Mutations in a nanobody designed against a Bradyrhizobium DUF6894 protein

The target was a DUF6894 domain-containing protein from Bradyrhizobium.

Target sequence: MSRYFFHVVGGDREYRDDNGLRFDSSQDAAAHAAKIAAELAQDGDQYRGFAVVVTDEDDRELKRVFVKLTEASS

Starting nanobody, numbered sequentially along the chain: QVQLQESGGGLVQPGGSLRLSCAASGFTSDIITMRWYRQAPGEEREFVAFILSIPGIKNYADSVKGRFTISRDNGKNTLYLQMNSLKPEDTAVYFCVAFDDDDRLSWGQGTQVTVSS

A model of the two together, with the target as the first chain:
Amino acid sequence: MSRYFFHVVGGDREYRDDNGLRFDSSQDAAAHAAKIAAELAQDGDQYRGFAVVVTDEDDRELKRVFVKLTEASS
Amino acid sequence: QVQLQESGGGLVQPGGSLRLSCAASGFTSDIITMRWYRQAPGEEREFVAFILSIPGIKNYADSVKGRFTISRDNGKNTLYLQMNSLKPEDTAVYFCVAFDDDDRLSWGQGTQVTVSS
């Protein structure tokens, strides 16, 4: 079980996660990031092209999950 | 199971301010987002404001931008909605809503806001 951080980035904007969350694996952290991305997609186009970046405690990027339009998946 | 309790509603004159609170408790998984919705009698519920728990991104309905501010107190796990420059059309029951990592959507009971003209 390790601590993972969930940053949101897009264009020249970055929203840093100061707290992090604990998961058994980076795969579980990536699943959580996908839910964040899906929630951001519900607010229309303002987060188009944004991504949720999963890092470890050393700020190493482990995964990047892009915000997608939910309309296209239906 | 997340339990949400809203407070801070009431009667206020146009141009006045209120601060709504929503205390979240009982969750067993991480909360991903919290939202405020509102519903006037006979109308569909309407999105008001959104906050992502991590990293704290905020968003607002166009009708409330510049007047309402969503915020969260990490130490108390409490969601707030500061409502300024209130108008009669803001009259509604305001609901706190949380979405968690178990894909559960939880609603509070609501708090009445009345802006008298």

All structures and binding outcomes reported here were computed rather than measured.

The first variant, combining the binder mutations Ile32 to Leu, Ile54 to Leu, Asn59 to Tyr and Asp101 to Gly, was predicted to bind far more loosely than the starting design. It yielded no reliable complex. Asp101 in CDR3 had formed a hydrogen bond to target His32 and a salt bridge with target Lys35. Losing that side chain was plausibly costly, although the mutations could not be judged separately. The starting design remained the current lead.

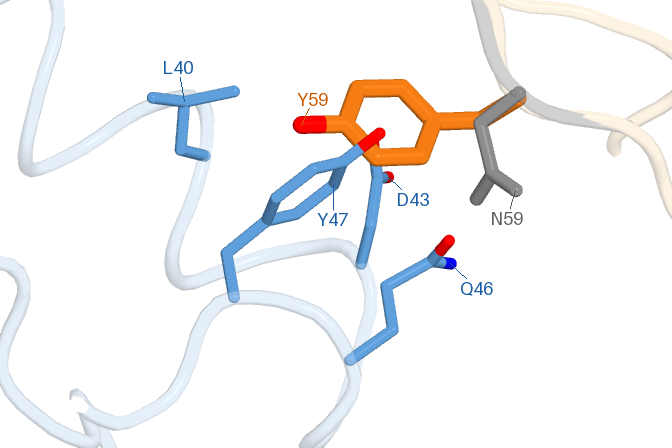
Asn59 to Tyr, overlaid on the earlier pose, with the old side chain gray, the new one orange and target Leu40, Asp43, Gln46 and Tyr47 blue. In every panel, a dashed line is a polar contact in that particular model; a bond that most other predictions lack is treated as absent in the text.

Mutating Ile32 to Phe in CDR1 reduced predicted target engagement. The isoleucine had rested against target His32, Lys35 and Ile36 on a helix. The larger ring gave up Lys35 and reached target Phe6 and Leu21, and the binder shifted. Binder Asp30 gained a salt bridge to target Arg3, but binder Leu52 left target Ile36, suggesting that the ring fitted only at the expense of neighbouring packing.

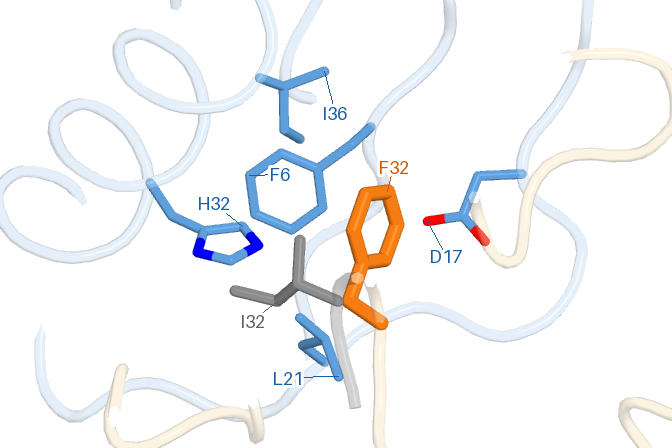
Ile32 to Phe near target Phe6, Leu21, His32 and Ile36, with the old binder overlaid on the new pose.

Changing Lys58 to Ile in CDR2 boosted predicted binding, and this variant became the current lead. The lysine had only grazed target Tyr47, and the isoleucine made no lasting contact with the target, so direct contacts did not explain the gain.

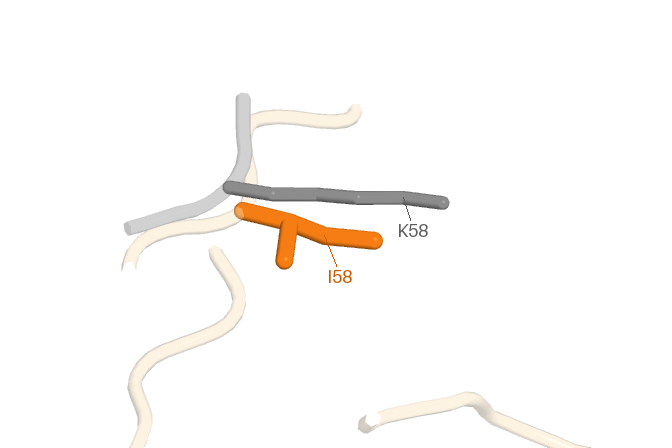
Lys58 to Ile, with no target residue close enough to be drawn.

The Arg35 to Tyr variant fell far short of the current lead in computed binding. This CDR1 arginine had formed salt bridges with target Glu39 and Asp43 and a hydrogen bond to the Glu39 backbone. With tyrosine, the binder could not be placed reliably, probably because a neutral ring cannot complement that acidic patch.

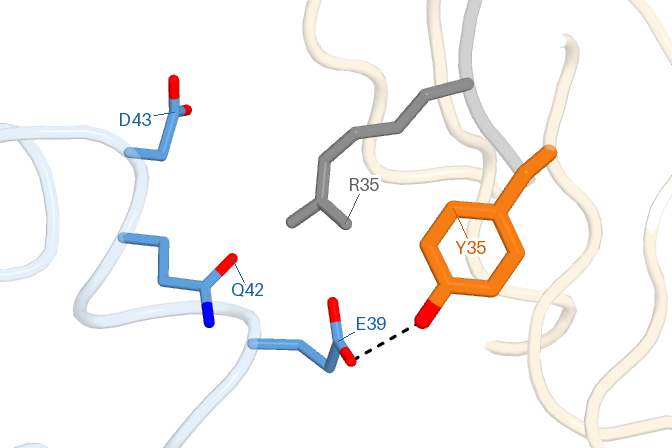
Arg35 to Tyr beside target Glu39, Gln42 and Asp43.

Thr33 to Val in CDR1 rendered the modelled binder less adherent to the target. Valine still lay against target Glu39 but lacked the threonine's hydrogen bond to it, and binder Asn59 also lost its hold on target Tyr47. Because valine and threonine are similar in shape, the missing hydroxyl was the likely cause.

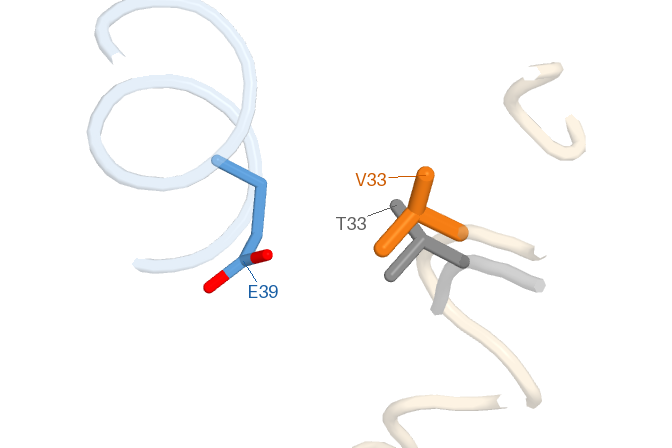
Thr33 to Val beside target Glu39.

A variant carrying Ile54 to Thr, Phe99 to Ile, Asp102 to Asn and Asp103 to Ser was predicted to be looser than the current lead. Binder Thr54 added a hydrogen bond to target Asp17, and Ile99 stayed against target Glu39. However, target Lys35 lost its salt bridges to both binder Asp103 and the unchanged Asp101. Weaker charge pairing may have outweighed the new bond.

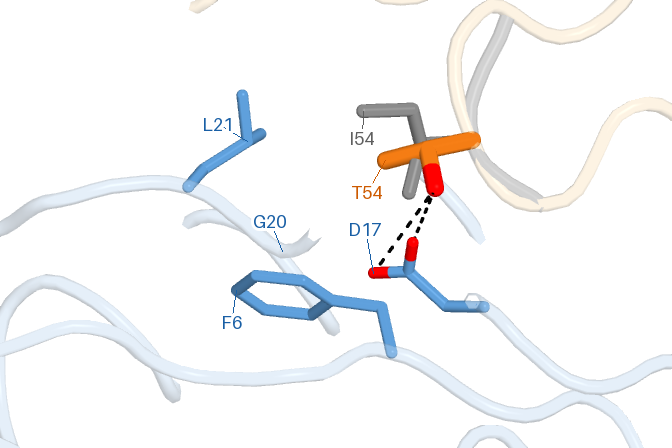
Ile54 to Thr near target Phe6, Asp17 and Leu21.

The effect of Asn59 to Val in CDR2 was a reduction in computed target engagement. Asparagine had both leaned on target Tyr47 and hydrogen bonded to it. Valine preserved only the packing, which suggested that the polar interaction mattered here.

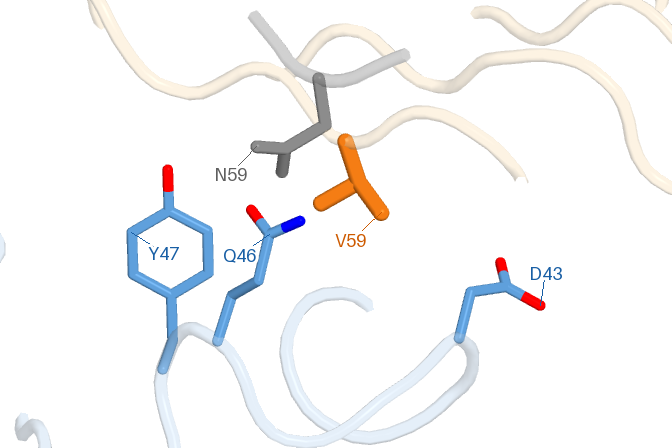
Asn59 to Val near target Asp43, Gln46 and Tyr47.

Ile54 to Leu, made alone, left predicted binding about where it was and was not carried forward. Both isomers lay against target Asp17 and Leu21, and leucine also reached target Asn19. This CDR2 site appeared to tolerate either branching pattern.

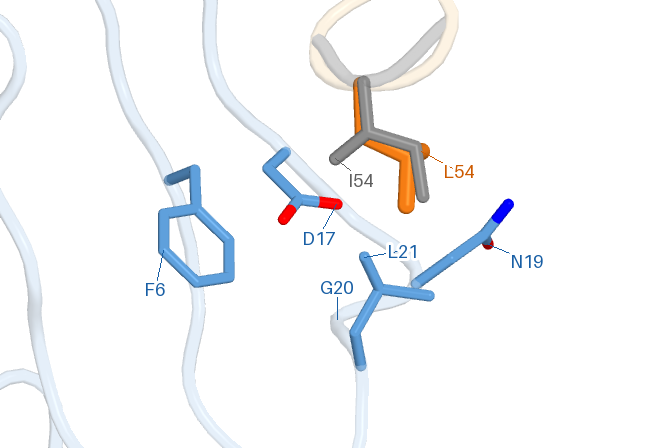
Ile54 to Leu near target Asp17, Asn19 and Leu21.

The Leu52 to Phe variant greatly underperformed the current lead in predicted binding. The CDR2 leucine had touched target Ile36, and the ring extended to target Glu39 and Leu40 as well. Meanwhile, binder Phe50 and Asn59 lost their packing against target Leu40 and Tyr47, respectively. The added bulk probably crowded a surface that was already well filled.

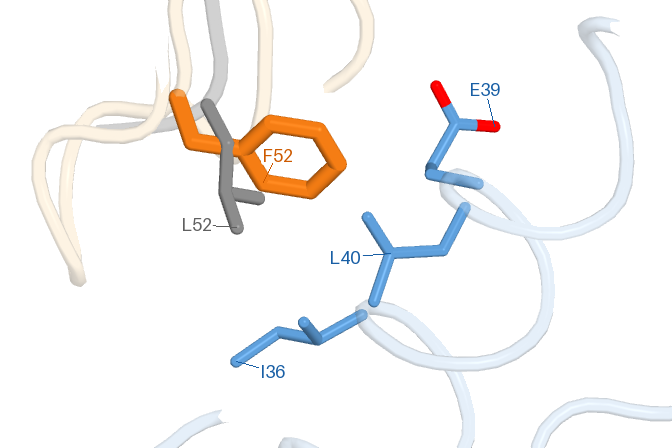
Leu52 to Phe beside target Ile36, Glu39 and Leu40.

Together, Arg35 to Phe, Phe50 to Leu, Ile57 to Glu and Asp102 to Met made the binder's expected hold on the target far weaker. No dependable arrangement of the complex emerged. The variant removed the arginine that had paired with target Glu39 and Asp43, and put a charge where Ile57 had nestled among target Val8, Tyr15 and Tyr47. Either could have been damaging, but neither mutation was isolated.

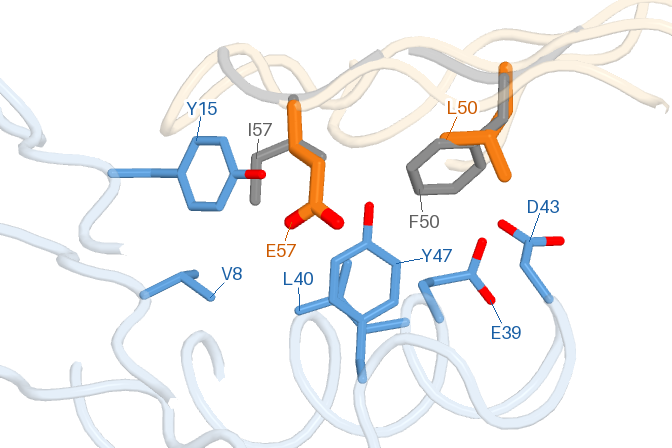
Ile57 to Glu and Phe50 to Leu, overlaid on the earlier pose, near target Val8, Tyr15, Leu40, Asp43 and Tyr47.

Asn59 to Leu was predicted to give far looser binding than the current lead. Leucine lay against target Gln46, giving up both the hydrogen bond and the packing with target Tyr47. New contacts from binder Phe50 and Ile57 did not compensate. Valine had at least stayed against Tyr47, which may explain its smaller penalty.

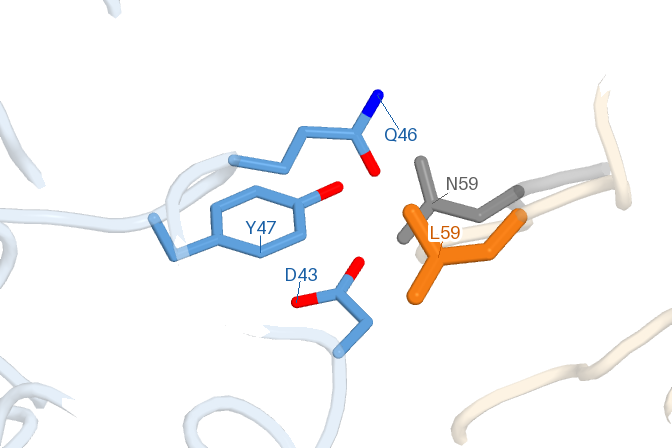
Asn59 to Leu near target Asp43, Gln46 and Tyr47.

With Leu52 to Tyr, modelled target engagement was sharply reduced. Leucine had fitted against target Ile36, whereas the tyrosine variant had no trustworthy bound structure. Taken with the phenylalanine result, this implied that the site suited an aromatic ring poorly.

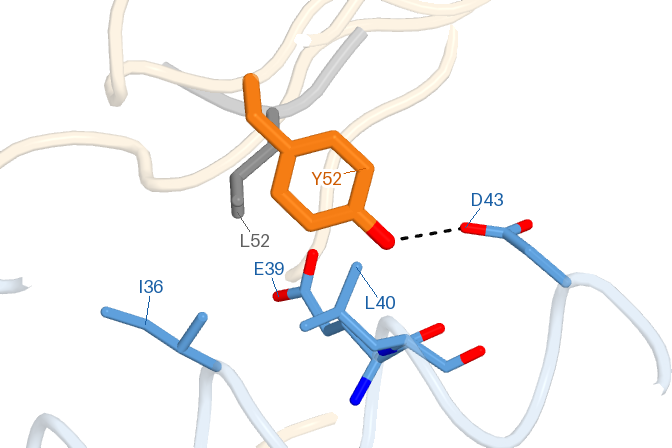
Leu52 to Tyr near target Ile36, Glu39, Leu40 and Asp43.

Combining Asp30 to Ile, Thr33 to Ser, Gly56 to Val and Phe99 to Tyr strengthened predicted binding, and all four mutations entered the current lead. In CDR1, Asp30 had touched only target Leu21, whereas isoleucine also reached target Phe23 and His32, plausibly a better match for this largely nonpolar patch. Binder Ser33 kept the hydrogen bond to target Glu39 that valine had lost. Binder Tyr99 still lay against Glu39, and Val56, like the glycine, only brushed target Tyr15. The gain could not be assigned to any one mutation.

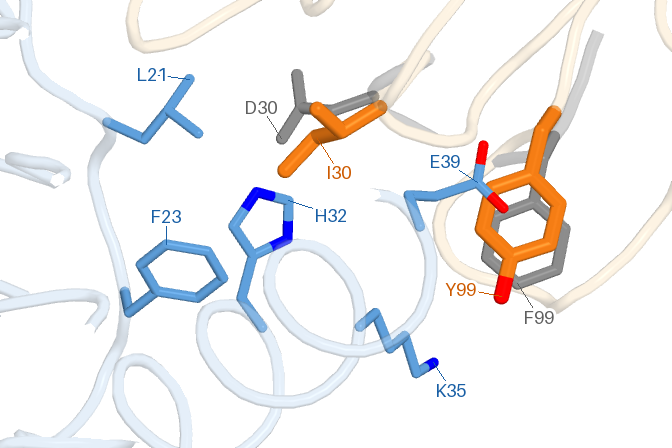
Asp30 to Ile and Phe99 to Tyr near target Leu21, Phe23, His32, Lys35 and Glu39.

A variant with Ile30 to Leu, Phe50 to Arg, Ile57 to Leu and Asp101 to Arg trailed the current lead by a wide margin in computed binding. Binder Arg50 gained a salt bridge to target Asp43 and Leu57 retained the isoleucine's contacts, but Leu30 lost target Phe23. Binder Arg101 forfeited the hydrogen bond to target His32 and the salt bridge to target Lys35. Reversing the charge beside that lysine was a likely contributor.

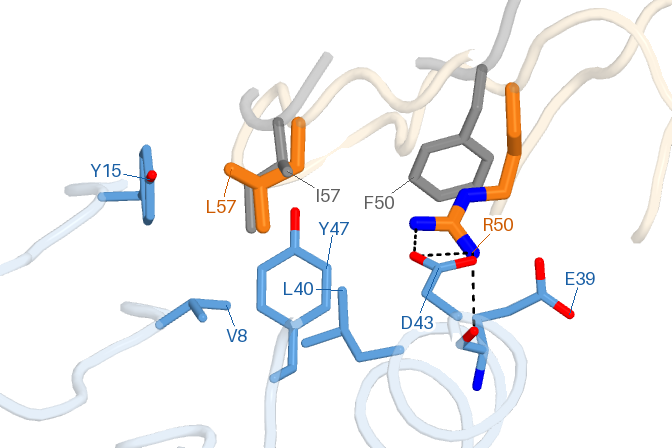
Ile57 to Leu and Phe50 to Arg near target Val8, Tyr15, Glu39, Asp43 and Tyr47.

Asn59 to Ser rendered the modelled binder about as adherent as before, and asparagine was retained. Serine exchanged the hydrogen bond to target Tyr47 for one to target Asp43. Set against valine and leucine, this suggested that a hydrogen bond mattered more than its exact partner.

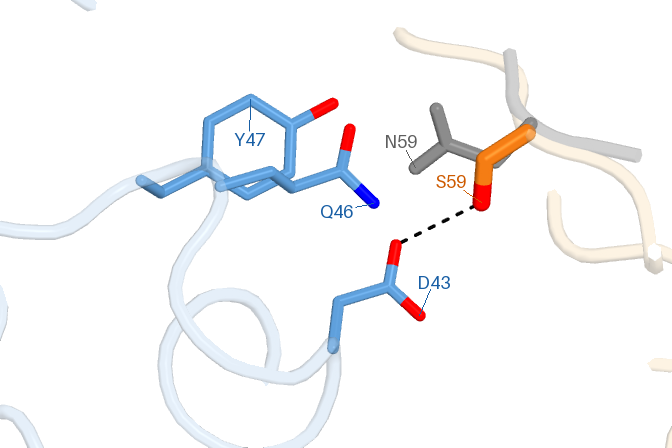
Asn59 to Ser near target Asp43, Gln46 and Tyr47.

Ile30 to Leu alone was essentially indistinguishable from the current lead in predicted affinity and was not adopted. Leucine stayed against target Leu21 but no longer reached target Phe23 or His32. Those extra contacts therefore seemed dispensable, and any benefit at this position may have come from replacing aspartate with a nonpolar side chain.

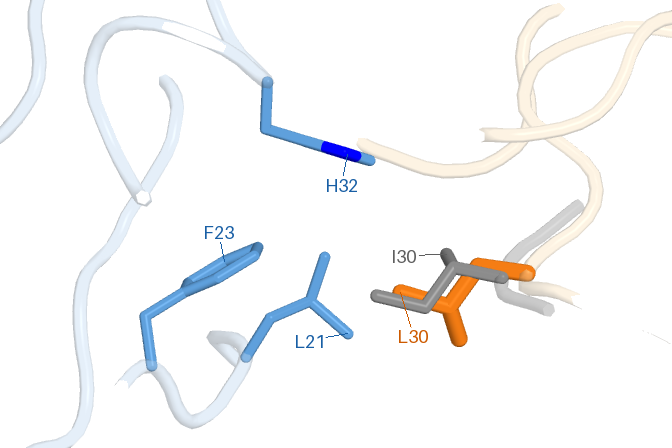
Ile30 to Leu near target Leu21, Phe23 and His32.

Reverting Tyr99 to Phe in CDR3 gave predicted target engagement comparable to that of the current lead, which kept its tyrosine. Either ring rested on target Glu39, so the hydroxyl had probably contributed little to the earlier combined gain.

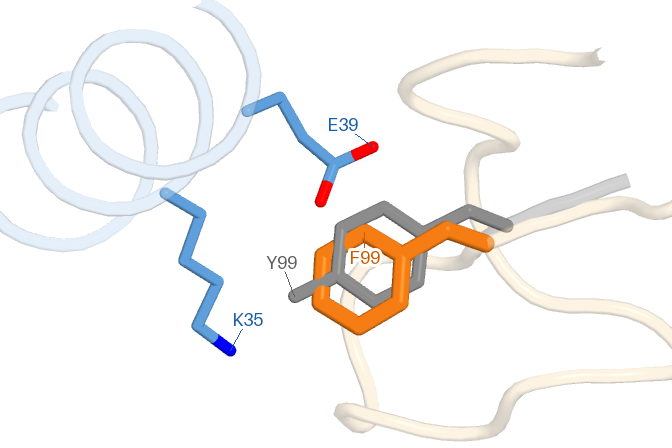
Tyr99 to Phe beside target Lys35 and Glu39.

Introducing Ile54 to Val, Pro55 to Ile, Asn59 to Asp and Asp102 to Gln reduced computed binding. The shorter Val54 lost target Asp17 and Leu21, and Ile55 lost the proline's contact with target Phe6. Binder Asp59 hydrogen bonded to target Gln46 but brought a like charge close to target Asp43. Binder Asp101 also lost its hold on target His32 and its salt bridge to target Lys35, leaving several possible causes.

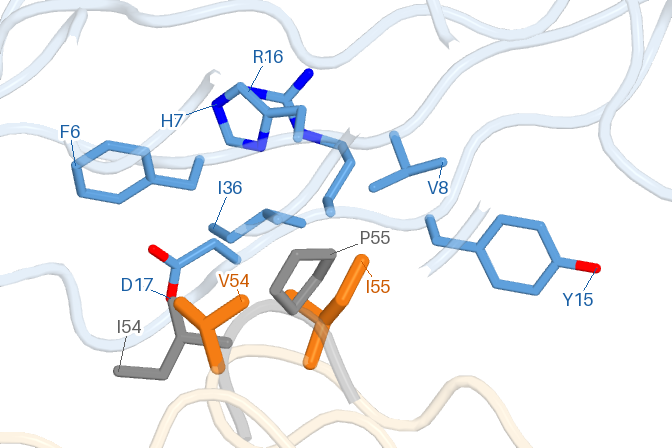
Pro55 to Ile and Ile54 to Val near target Phe6, Val8, Tyr15 and Asp17.

The Ser53 to Ile variant outperformed the current lead in predicted binding and replaced it. Neither residue at this CDR2 position touched the target consistently, and neighbouring binder Ile54 lost its contact with target Phe6. The contacts offered no explanation for the improvement.

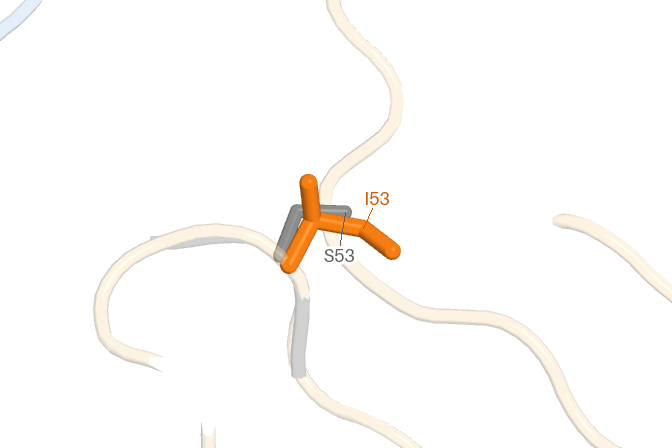
Ser53 to Ile, with no target residue near enough to be shown.

The best design overall carried Asp30 to Ile, Thr33 to Ser, Ser53 to Ile, Gly56 to Val, Lys58 to Ile and Phe99 to Tyr. It was predicted to bind far better than the starting nanobody, and its interface was modelled with confidence.

Final sequence: QVQLQESGGGLVQPGGSLRLSCAASGFTSIIISMRWYRQAPGEEREFVAFILIIPVIINYADSVKGRFTISRDNGKNTLYLQMNSLKPEDTAVYFCVAYDDDDRLSWGQGTQVTVSS

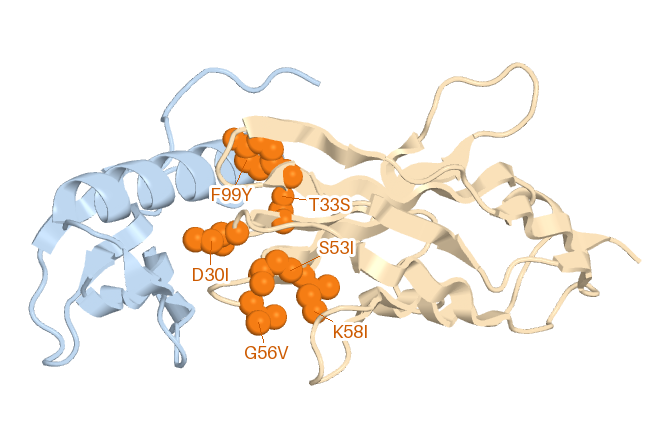
The final complex, with the target pale blue, the binder pale orange and side chains that differ from the start as orange spheres.

Overall, the predictions favored a binder that complemented the charges on the target's helical face. Binder Arg35 paired with target Glu39, and a small hydroxyl-bearing residue at binder position 33 hydrogen bonded to the same glutamate. Binder Asp101 and Asp103 paired with target Lys35, with Asp101 also engaging target His32. Binder position 59 did best with a neutral hydrogen-bonding side chain, either asparagine or serine.

Around these polar contacts, the predictions favored moderately sized nonpolar side chains. Binder Ile32 and Leu52 covered target Ile36, isoleucine or leucine at binder positions 30 and 54 met target Leu21, and binder Pro55 and Ile57 lay over target Val8 and Tyr15. Binder position 99 accepted phenylalanine or tyrosine, and isoleucine was favored at 53 and 58 for reasons the contacts did not reveal. The changes predicted to be worth avoiding were aromatic rings at binder positions 32, 35 and 52, valine at 33, valine or leucine at 59, and, on the evidence of combined mutations only, loss of the aspartate at 101 or 103.